Fitting a minibinder to a helical face of serine acetyltransferase

How do you hold on to a surface that offers so few polar handles? Our site, on a serine acetyltransferase from Acidimicrobiales, is mostly helical and rich in leucine, valine and alanine, with a few arginines and a histidine. Such a surface asks a binder to bury hydrocarbon against hydrocarbon while finding partners for any polar groups it covers.

Here is the target: MDDAADARLADLLRADVAANRHDPKGLVLVLAYRLAAAARAAGTASPLHRLAVAPVLVAYRLVVEWMLGVELPPQVRAGAGLRIRHGQGLVVNTGTVLGRDVMLRHNVTIGNIRRGPGDTTGCPVIGDGVELGAGAVVVGPITVGDGALIGANAVVAADVPPGAVVRAPRPDVRLPGVEA

And here is our starting minibinder, of 93 residues: SEDEKKLEEALEELYKKLKDEKQKKRLEEIMEKFRRGENFTFSDYFFLLFIFLTSEDDELFNRFASAMVRLYKSNPDGSLEGFTFYLIFKQIA

In silico complex, binder last:
């Protein structure tokens, strides 16, 4: 099994480079995430390993989350070819699963639905090739099917079929003084 | 040592391939640190990983990753940076 695990990280890294070749910021963010995830995984082997990787994990949180405004926890499982575009305002809950070739723009929120205090169950599963437009919100124990396109500022709280295009509702446009 | 020579060979090969002058200058600085026996920082390791990956030369990247693992095993430097990246490179190599 160790051969498959080693090949998987190298394959993830190569795919991420290919997916972000023309977006240096996106590439740096994805590589930082992959290294943080690899460090976290290594830290589970012993308390000594956990201590050794802690500075990398703290630096990731401070620089990426606090300074750059990108909340992509290393615990999130993401398939190969992850693309991040702009990235600021991104919030991904730790329970989220991202498929291969997912694209995340800025101000995207992927989270759970709390049914009461302390309930953090029910995070989304995002299929392969899904693209989340700027400001999109995906919440709850739902599946977004492969290849779906989630438009800017769309709010998704129910399953999305593969290949579907989801758009935000039309704005409510009114003239001043007309609304009763 | 032989492990040190293998790493230096990989660094020099990448240097010859790089075209971006800022990247070449930064790599040159890291190569000088290596020759002086200075420990790499987290920034140094991230930069090295970045440029070897973006070179898109899989054979060279694999040689780099293997060299990093072998060098640490034969000559541990006692730094947190070295140990951390050894653990990461083991997952790659």
């Amino acid at each position: 099994m160790d051969d498959a695990a080693d090949a998987r990280l190298a394959d993830l890294l190569r795919a991420d480079v290919a997916a972000n070749r023309h977006d240096p910021k996106g590439l740096v963010l994805v590589l930082a995430y992959r290294l943080a995830a690899a460090a976290r995984a290594a830290g589970t082997a012993s308390p000594l390993h956990r201590l050794a990787v802690a500075p990398v994990l703290v630096a990731y949180r401070l620089v990426v989350e606090w300074m750059l405004g990108v909340e992509l926890p290393p615990q999130v499982r993401a398939g190969a070819g992850l693309r991040i575009r702009h990235g600021q305002g991104l919030v991904v809950n730790t329970g989220t699963v991202l498929g291969r070739d997912v694209m995340l723009r800025h101000n995207v929120t992927i989270g759970n639905i709390r049914r009461g205090p302390g309930d953090t169950t029910g995070c989304p599963v995002i299929g392969d090739g899904v693209e989340l437009g700027a400001g999109a919100v995906v919440v709850g124990p739902i599946t977004v099917g492969d290849g779906a396109l989630i438009g800017a500022n769309a709010v998704v709280a129910a399953d999305v079929p593969p290949g579907a295009v989801v758009r935000a509702p039309r704005p409510d446009v009114r003239l001043p003084g007309v609304e009763a | 040592s032989e492990d040190e020579k293998k790493l230096e060979e990989a660094l020099e090969e990448l240097y010859k391939k790089l075209k971006d002058e800022k990247q070449k200058k930064r790599l040159e600085e890291i190569m000088e640190k290596f020759r002086r026996g200075e420990n790499f920082t987290f920034s140094d390791y991230f930069f090295l990983l970045f440029i070897f990956l973006t070179s898109e030369d899989d054979e060279l990247f694999n040689r780099f990753a293997s060299a990093m693992v072998r060098l640490y095993k034969s000559n541990p430097d006692g730094s947190l940076e070295g140990f951390t990246f050894y653990l990461i490179f083991k997952q790659i190599a």

The binder's third and fifth helices supply most of the nonpolar contact, while its E56, D58 and N62 meet the target's R21 and R14. Each step mutates the incumbent, the best design so far, and is compared with it. Mutated residues always belong to the binder, and the partners they touch to the target. Every structure and binding effect is a computed estimate that only an experiment could confirm.

We begin with F61→L, S66→E, Q91→N and I92→V. F61 grazes L13 and R14, and S66 has no stable partner. Q91 lies against L9 and A38, hydrogen-bonding to the A38 backbone, and I92 covers L9 and L13. In this variant, predicted recognition of the target is far poorer than in the incumbent. No reliable complex emerges. Shortening both 91 and 92 may put L9 out of reach, but we cannot single out a cause.

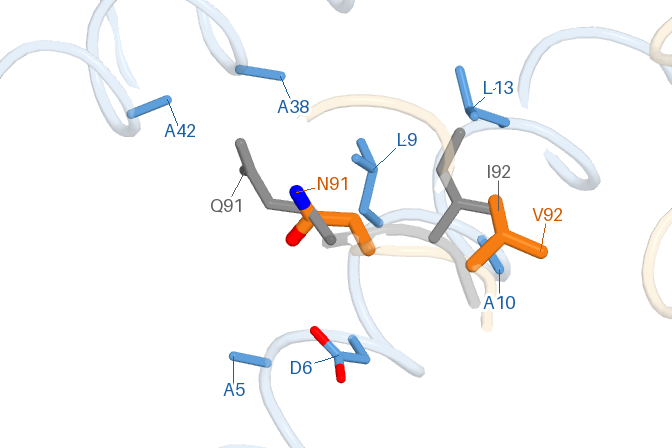
Q91→N and I92→V overlaid on the incumbent's pose near target L9, L13 and A38, with old side chains gray, new ones orange and target residues blue. Throughout, dashed lines are the polar contacts of just the one model drawn; only those that persist from model to model count as bonds in the text.

Now take F61→Y alone, adding a hydroxyl to the ring that grazes L13 and R14. With it present, the binder's hold is expected to loosen greatly. Tyrosine makes the same faint contacts, but elsewhere T84 trades packing on V56 for A52, L87 loses A42 and I88 loses A38. Perhaps accommodating the hydroxyl shifts the fifth helix.

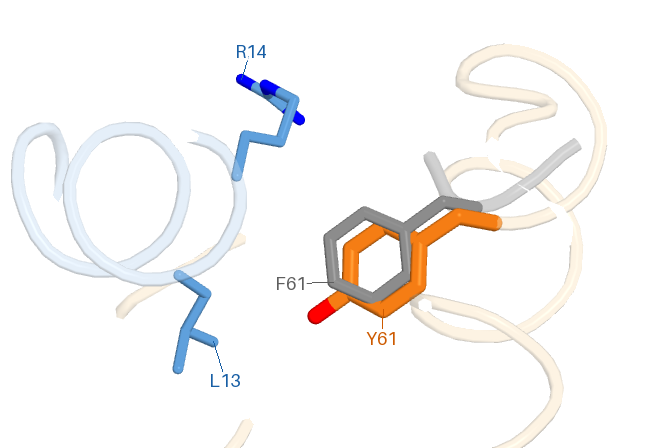
F61→Y beside target L13 and R14.

Next comes A93→Q, at the chain's end, where alanine just brushes D6. The predicted outlook for binding is negative. Glutamine finds no lasting partner, and the contacts of F46 with L31, T84 with V56 and L87 with A42 disappear. The local chemistry does not explain those distant losses.

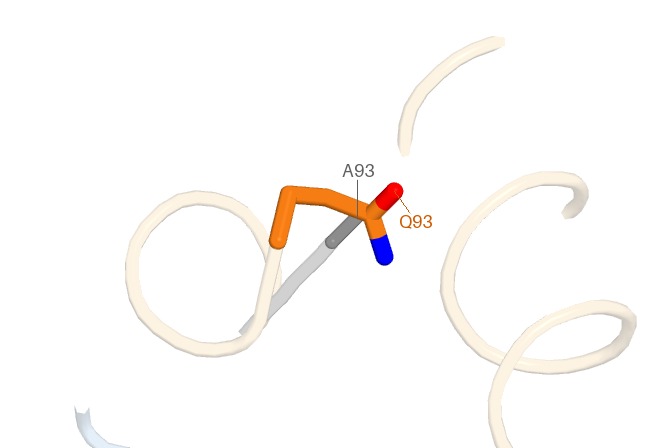
A93→Q, with no target residue close enough to show.

N62 hydrogen-bonds to the target's R14. If we introduce N62→D, what the model shows is much looser binding. Aspartate does form a salt bridge with R14, but F46 loses L31, I88 loses A38 and T84 swaps V56 for A52. Since D58 already pairs with that arginine, a second carboxylate may add more charge repulsion and desolvation cost than attraction.

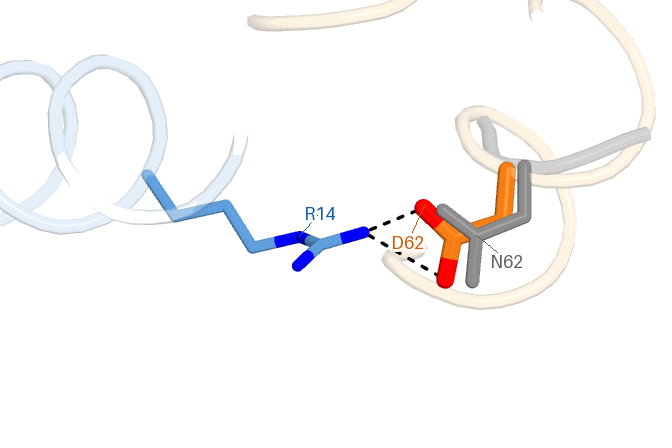
N62→D beside target R14.

The next step combines F42→I, T54→V, I88→M and Q91→F. F42 rests on P55 and V56, T54 skims V17 and L27, I88 covers A38 and A39, and Q91 meets L9 and A38. According to the structural model, the set sharply decreases binding, and the binder cannot be placed with confidence. Phenylalanine cannot supply glutamine's side-chain hydrogen bond to A38, which is one possible cause among several.

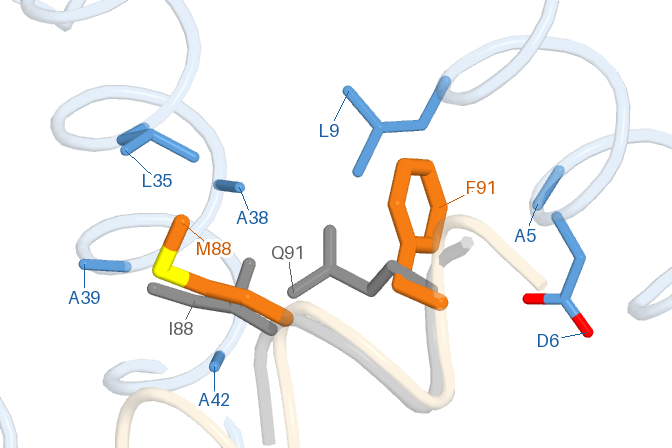
Q91→F and I88→M overlaid on the incumbent's pose near target L9, A38 and A39.

Consider L87→Y, replacing a leucine nestled against A42 and H49. Predicted recognition in this variant falls far below the incumbent's. We get no trustworthy pose, and because the mutation stands alone we can tie that to tyrosine. Its long, rigid ring probably does not fit the space leucine fills.

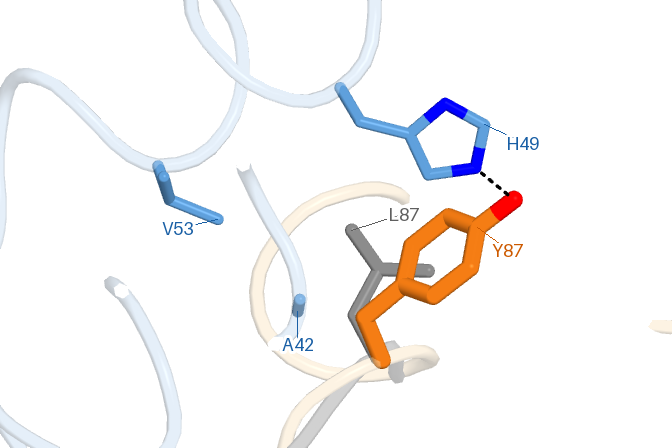
L87→Y near target A42, H49 and V53.

Now we try L53→M, F61→L, F85→M and L87→H. L53 sits against L13 and L31, and L87 against A42 and H49, while F61 has only glancing contact with L13 and R14, and F85 with L35. With these present, the modelled hold loosens drastically, again leaving no dependable complex. A polar ring at 87 is a plausible suspect, though the other mutations may contribute.

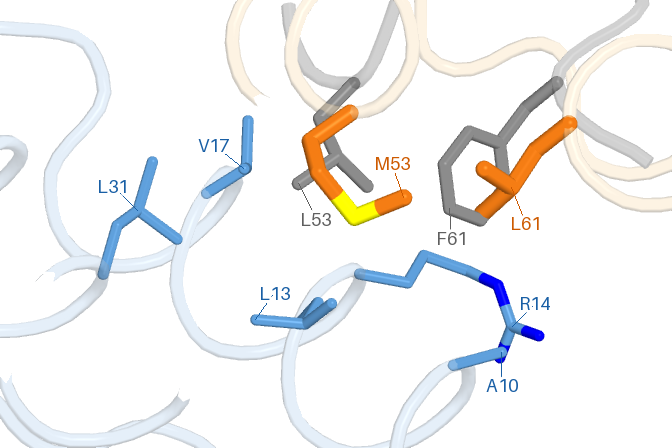
L53→M and F61→L near target L13, R14 and L31.

Our next set is S43→F, T84→S, I92→M and A93→Q. S43 has no regular partner, T84 hydrogen-bonds to the A52 backbone and touches V53 and V56, I92 covers L9 and L13, and A93 brushes D6. The predicted outlook is positive, and this becomes the incumbent, with all four mutations carried forward.

Serine keeps the hydrogen bond without threonine's packing, methionine still covers both leucines, and neither F43 nor Q93 finds a steady partner. Flexible methionine may settle more comfortably, but the contacts do not explain the gain, and no one mutation can claim it. Notice that A93→Q was unfavorable alone, so it may simply be a passenger.

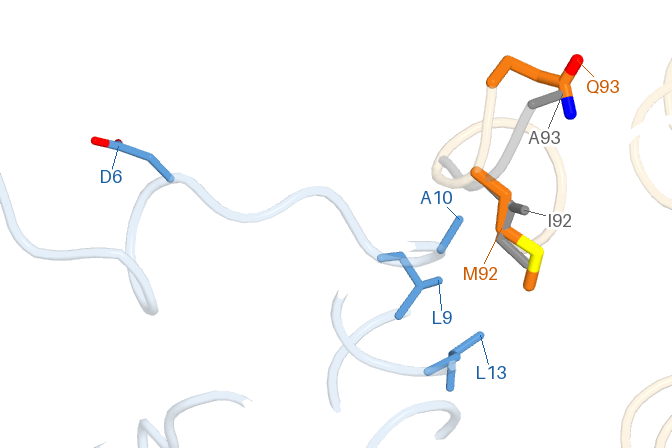
I92→M and A93→Q near target D6, L9 and L13.

In this new incumbent, F42 leans on V56. If we introduce F42→V, we see tighter predicted binding, and the mutation is kept. Valine rests on P55, and around it F43 reaches V63, L80 meets L51 and E81 meets P55. Removing the bulky ring seems to let the neighbors approach the target. The similar isoleucine appeared only alongside other mutations, so it tells us little about this idea.

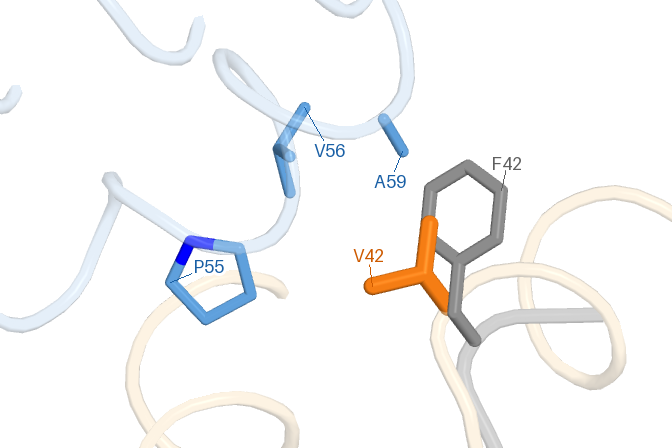
F42→V near target P55, V56 and A59.

From there we make L53→M, T54→V, F61→H and E81→M. L53 contacts L13 and L31, T54 skims L27, F61 grazes A10 and R14, and E81 lies on P55. The model says that together they greatly decrease binding. M53 keeps L13 but loses L31, V54 and H61 make only faint contacts, and M81 stays on P55, while L80 slips from P55 to A52. Losing leucine's link between two target helices may matter, although it is not tested alone.

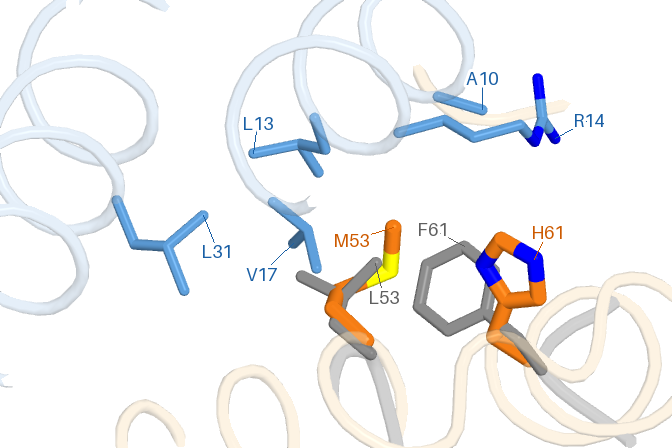
L53→M and F61→H near target L13, R14 and L31.

We return to F61→Y, now with the phenylalanine grazing A10 and R14. Predicted recognition is poorer than in the incumbent. Tyrosine only brushes L13, and although F83 gains H49, E56 loses V17, L80 loses L51 and E81 loses P55. A position with so little direct contact may instead help set the arrangement of the binder's own helices.

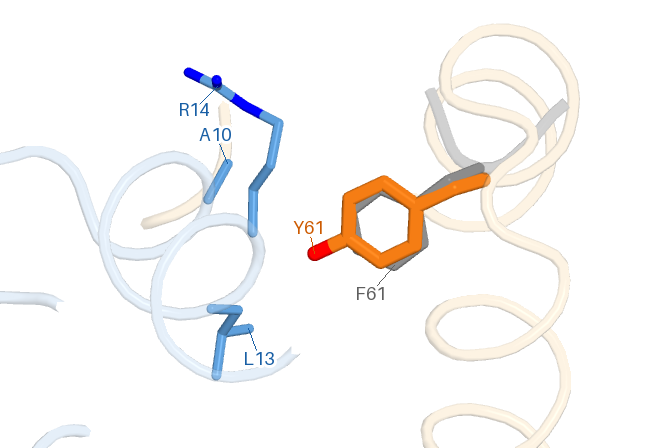
F61→Y near target A10, L13 and R14.

Next are V42→K, F61→L, L87→A and Q91→F. V42 rests on P55, F61 grazes A10 and R14, L87 meets A42 and H49, and Q91 holds L9 and A38. Provided all are present, the hold is expected to loosen severely, and no convincing pose remains. A charge beside proline, a cavity at 87 and a missing hydrogen bond at 91 could each be responsible.

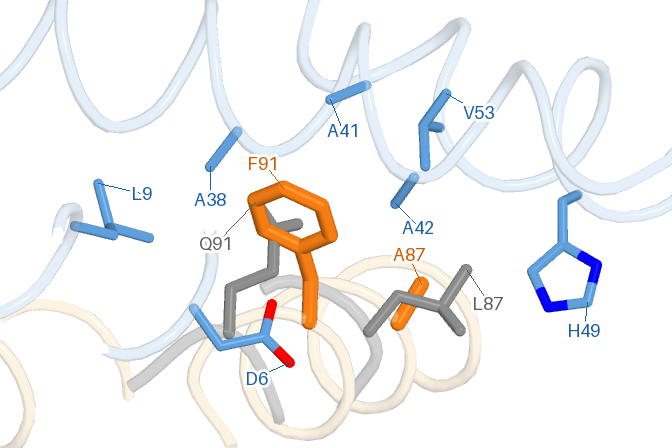
Q91→F and L87→A near target L9, A38, A42 and H49.

Then we have F83→G, L87→A, I88→R and Q93→F. F83 covers L48 and A52, L87 covers A42 and H49, I88 covers A38 and A39, and Q93 just reaches R8. The computed outlook is strongly negative, with the binder's placement uncertain. Together these mutations strip hydrocarbon from the fifth helix and bring a charge toward alanines, and glycine may also weaken the helix itself.

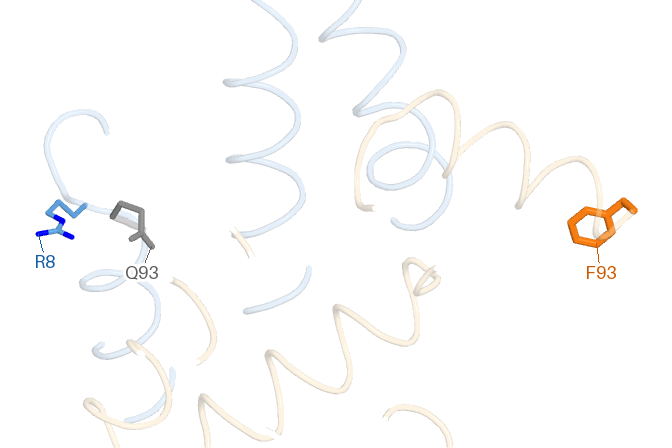
Q93→F overlaid on the incumbent's pose beside target R8.

E81 lies against the ring of the target's P55. If we introduce E81→N, the prediction is looser binding. Asparagine hardly reaches the proline. Glutamate's methylene groups probably do the packing, which would fit with the long methionine having kept that contact earlier.

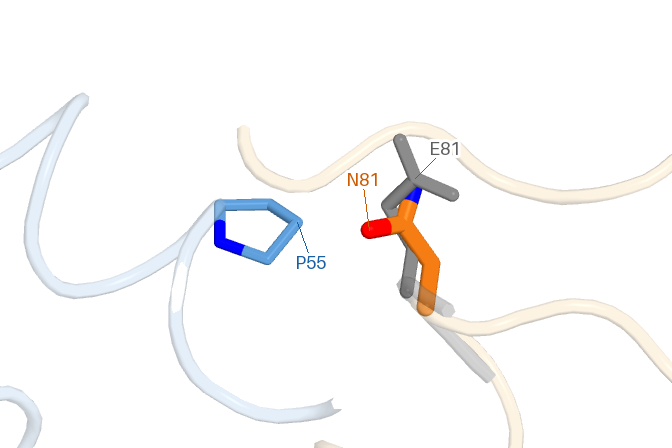
E81→N beside target P55.

We revisit L87→Y in the present incumbent, where leucine still meets A42 and H49. According to the model, it decreases binding by a wide margin. Tyrosine keeps H49 but loses A42, I88 loses A38, and distant E56 loses both V17 and its salt bridge with R21. This suggests that an oversized side chain here tilts the whole binder.

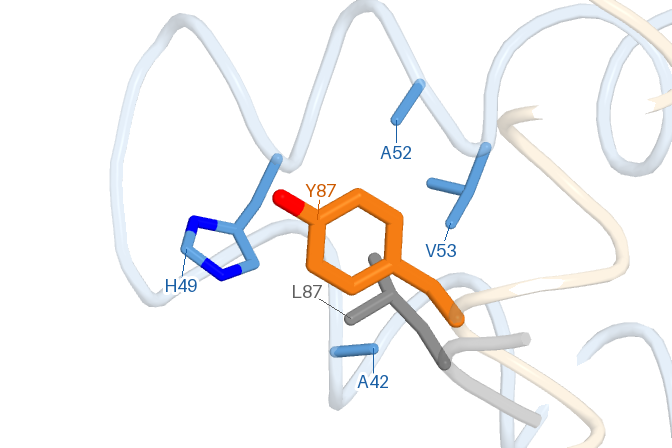
L87→Y near target A42, H49, A52 and V53.

Now take T54→Q, where threonine only skims L27. Predicted recognition is about equal to the incumbent's, so the incumbent stays. Glutamine has no consistent partner, though L53 gains V17 and E56 adds packing against R21. The position seems peripheral enough to accept a longer polar side chain.

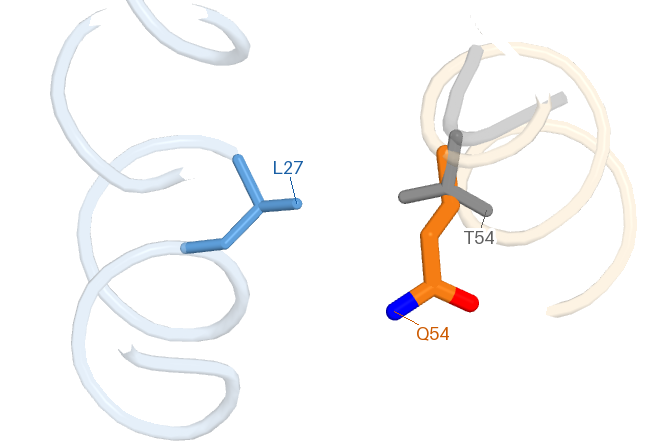
T54→Q beside target L27.

Another step joins F46→Y, N62→E, L80→F and S84→I. F46 sits among V28, L31, A32 and L35, N62 hydrogen-bonds to R14, L80 touches L51 and P55, and S84 touches V53. With these present, the modelled hold loosens dramatically, and no credible complex forms. A buried hydroxyl at 46, another acid near D58, or extra bulk at 80 and 84 could be the cause.

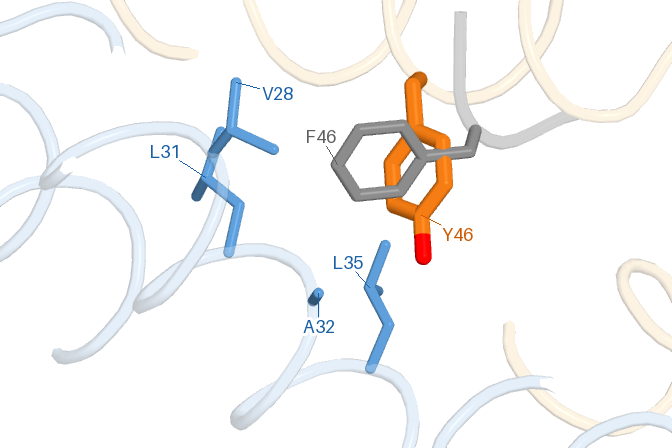
F46→Y among target V28, L31, A32 and L35.

Consider L49→I, which moves the branch point of a side chain resting on L35. The predicted outlook is roughly neutral, and the mutation is not kept. Isoleucine still rests on L35, while L53 gains V17 and Q91 gains a backbone-to-backbone hydrogen bond with L9. Either isomer apparently provides enough hydrocarbon here.

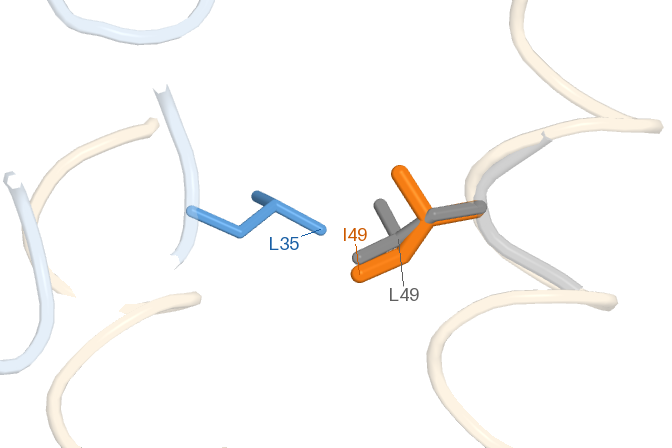
L49→I beside target L35.

The best design overall is therefore the one carrying F42→V, S43→F, T84→S, I92→M and A93→Q. It has a confidently modelled interface and is predicted to bind better than the start.

Its sequence is: SEDEKKLEEALEELYKKLKDEKQKKRLEEIMEKFRRGENFTVFDYFFLLFIFLTSEDDELFNRFASAMVRLYKSNPDGSLEGFSFYLIFKQMQ

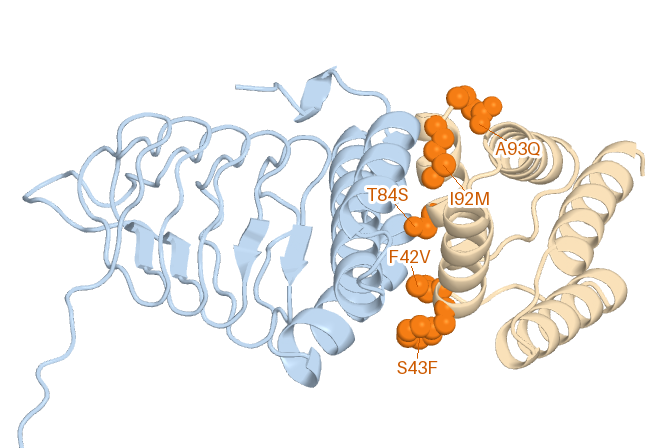
The final complex, with the target pale blue, the binder pale orange and side chains that differ from the start as orange spheres.

So what does this target want? The predictions favor a close-fitting nonpolar surface. On the binder's third helix, F46, F50 and L53 cover the patch around the target's L31, and leucine or isoleucine serves at 49. Compact valine is preferred to phenylalanine at 42, with F43 reaching V63. On the fifth helix, L80, F83, F85, L87, I88 and M92 supply hydrocarbon, small S84 sits against V53, and 81 seems to need enough length to lie on P55. Many of these assignments rest on modelled contacts or grouped mutations, so they are less certain than the single-mutation results.

The favored polar contacts are E56 with the target's R21, D58 and neutral N62 with R14, and Q91 with the A38 backbone. The predictions argue against tyrosine at 61 or 87, aspartate at 62 and asparagine at 81, and more tentatively against removing bulk or adding charge on the fifth helix's nonpolar face. Above all, they favor side chains that let their neighbors stay seated, since even a new salt bridge can come at the cost of packing elsewhere.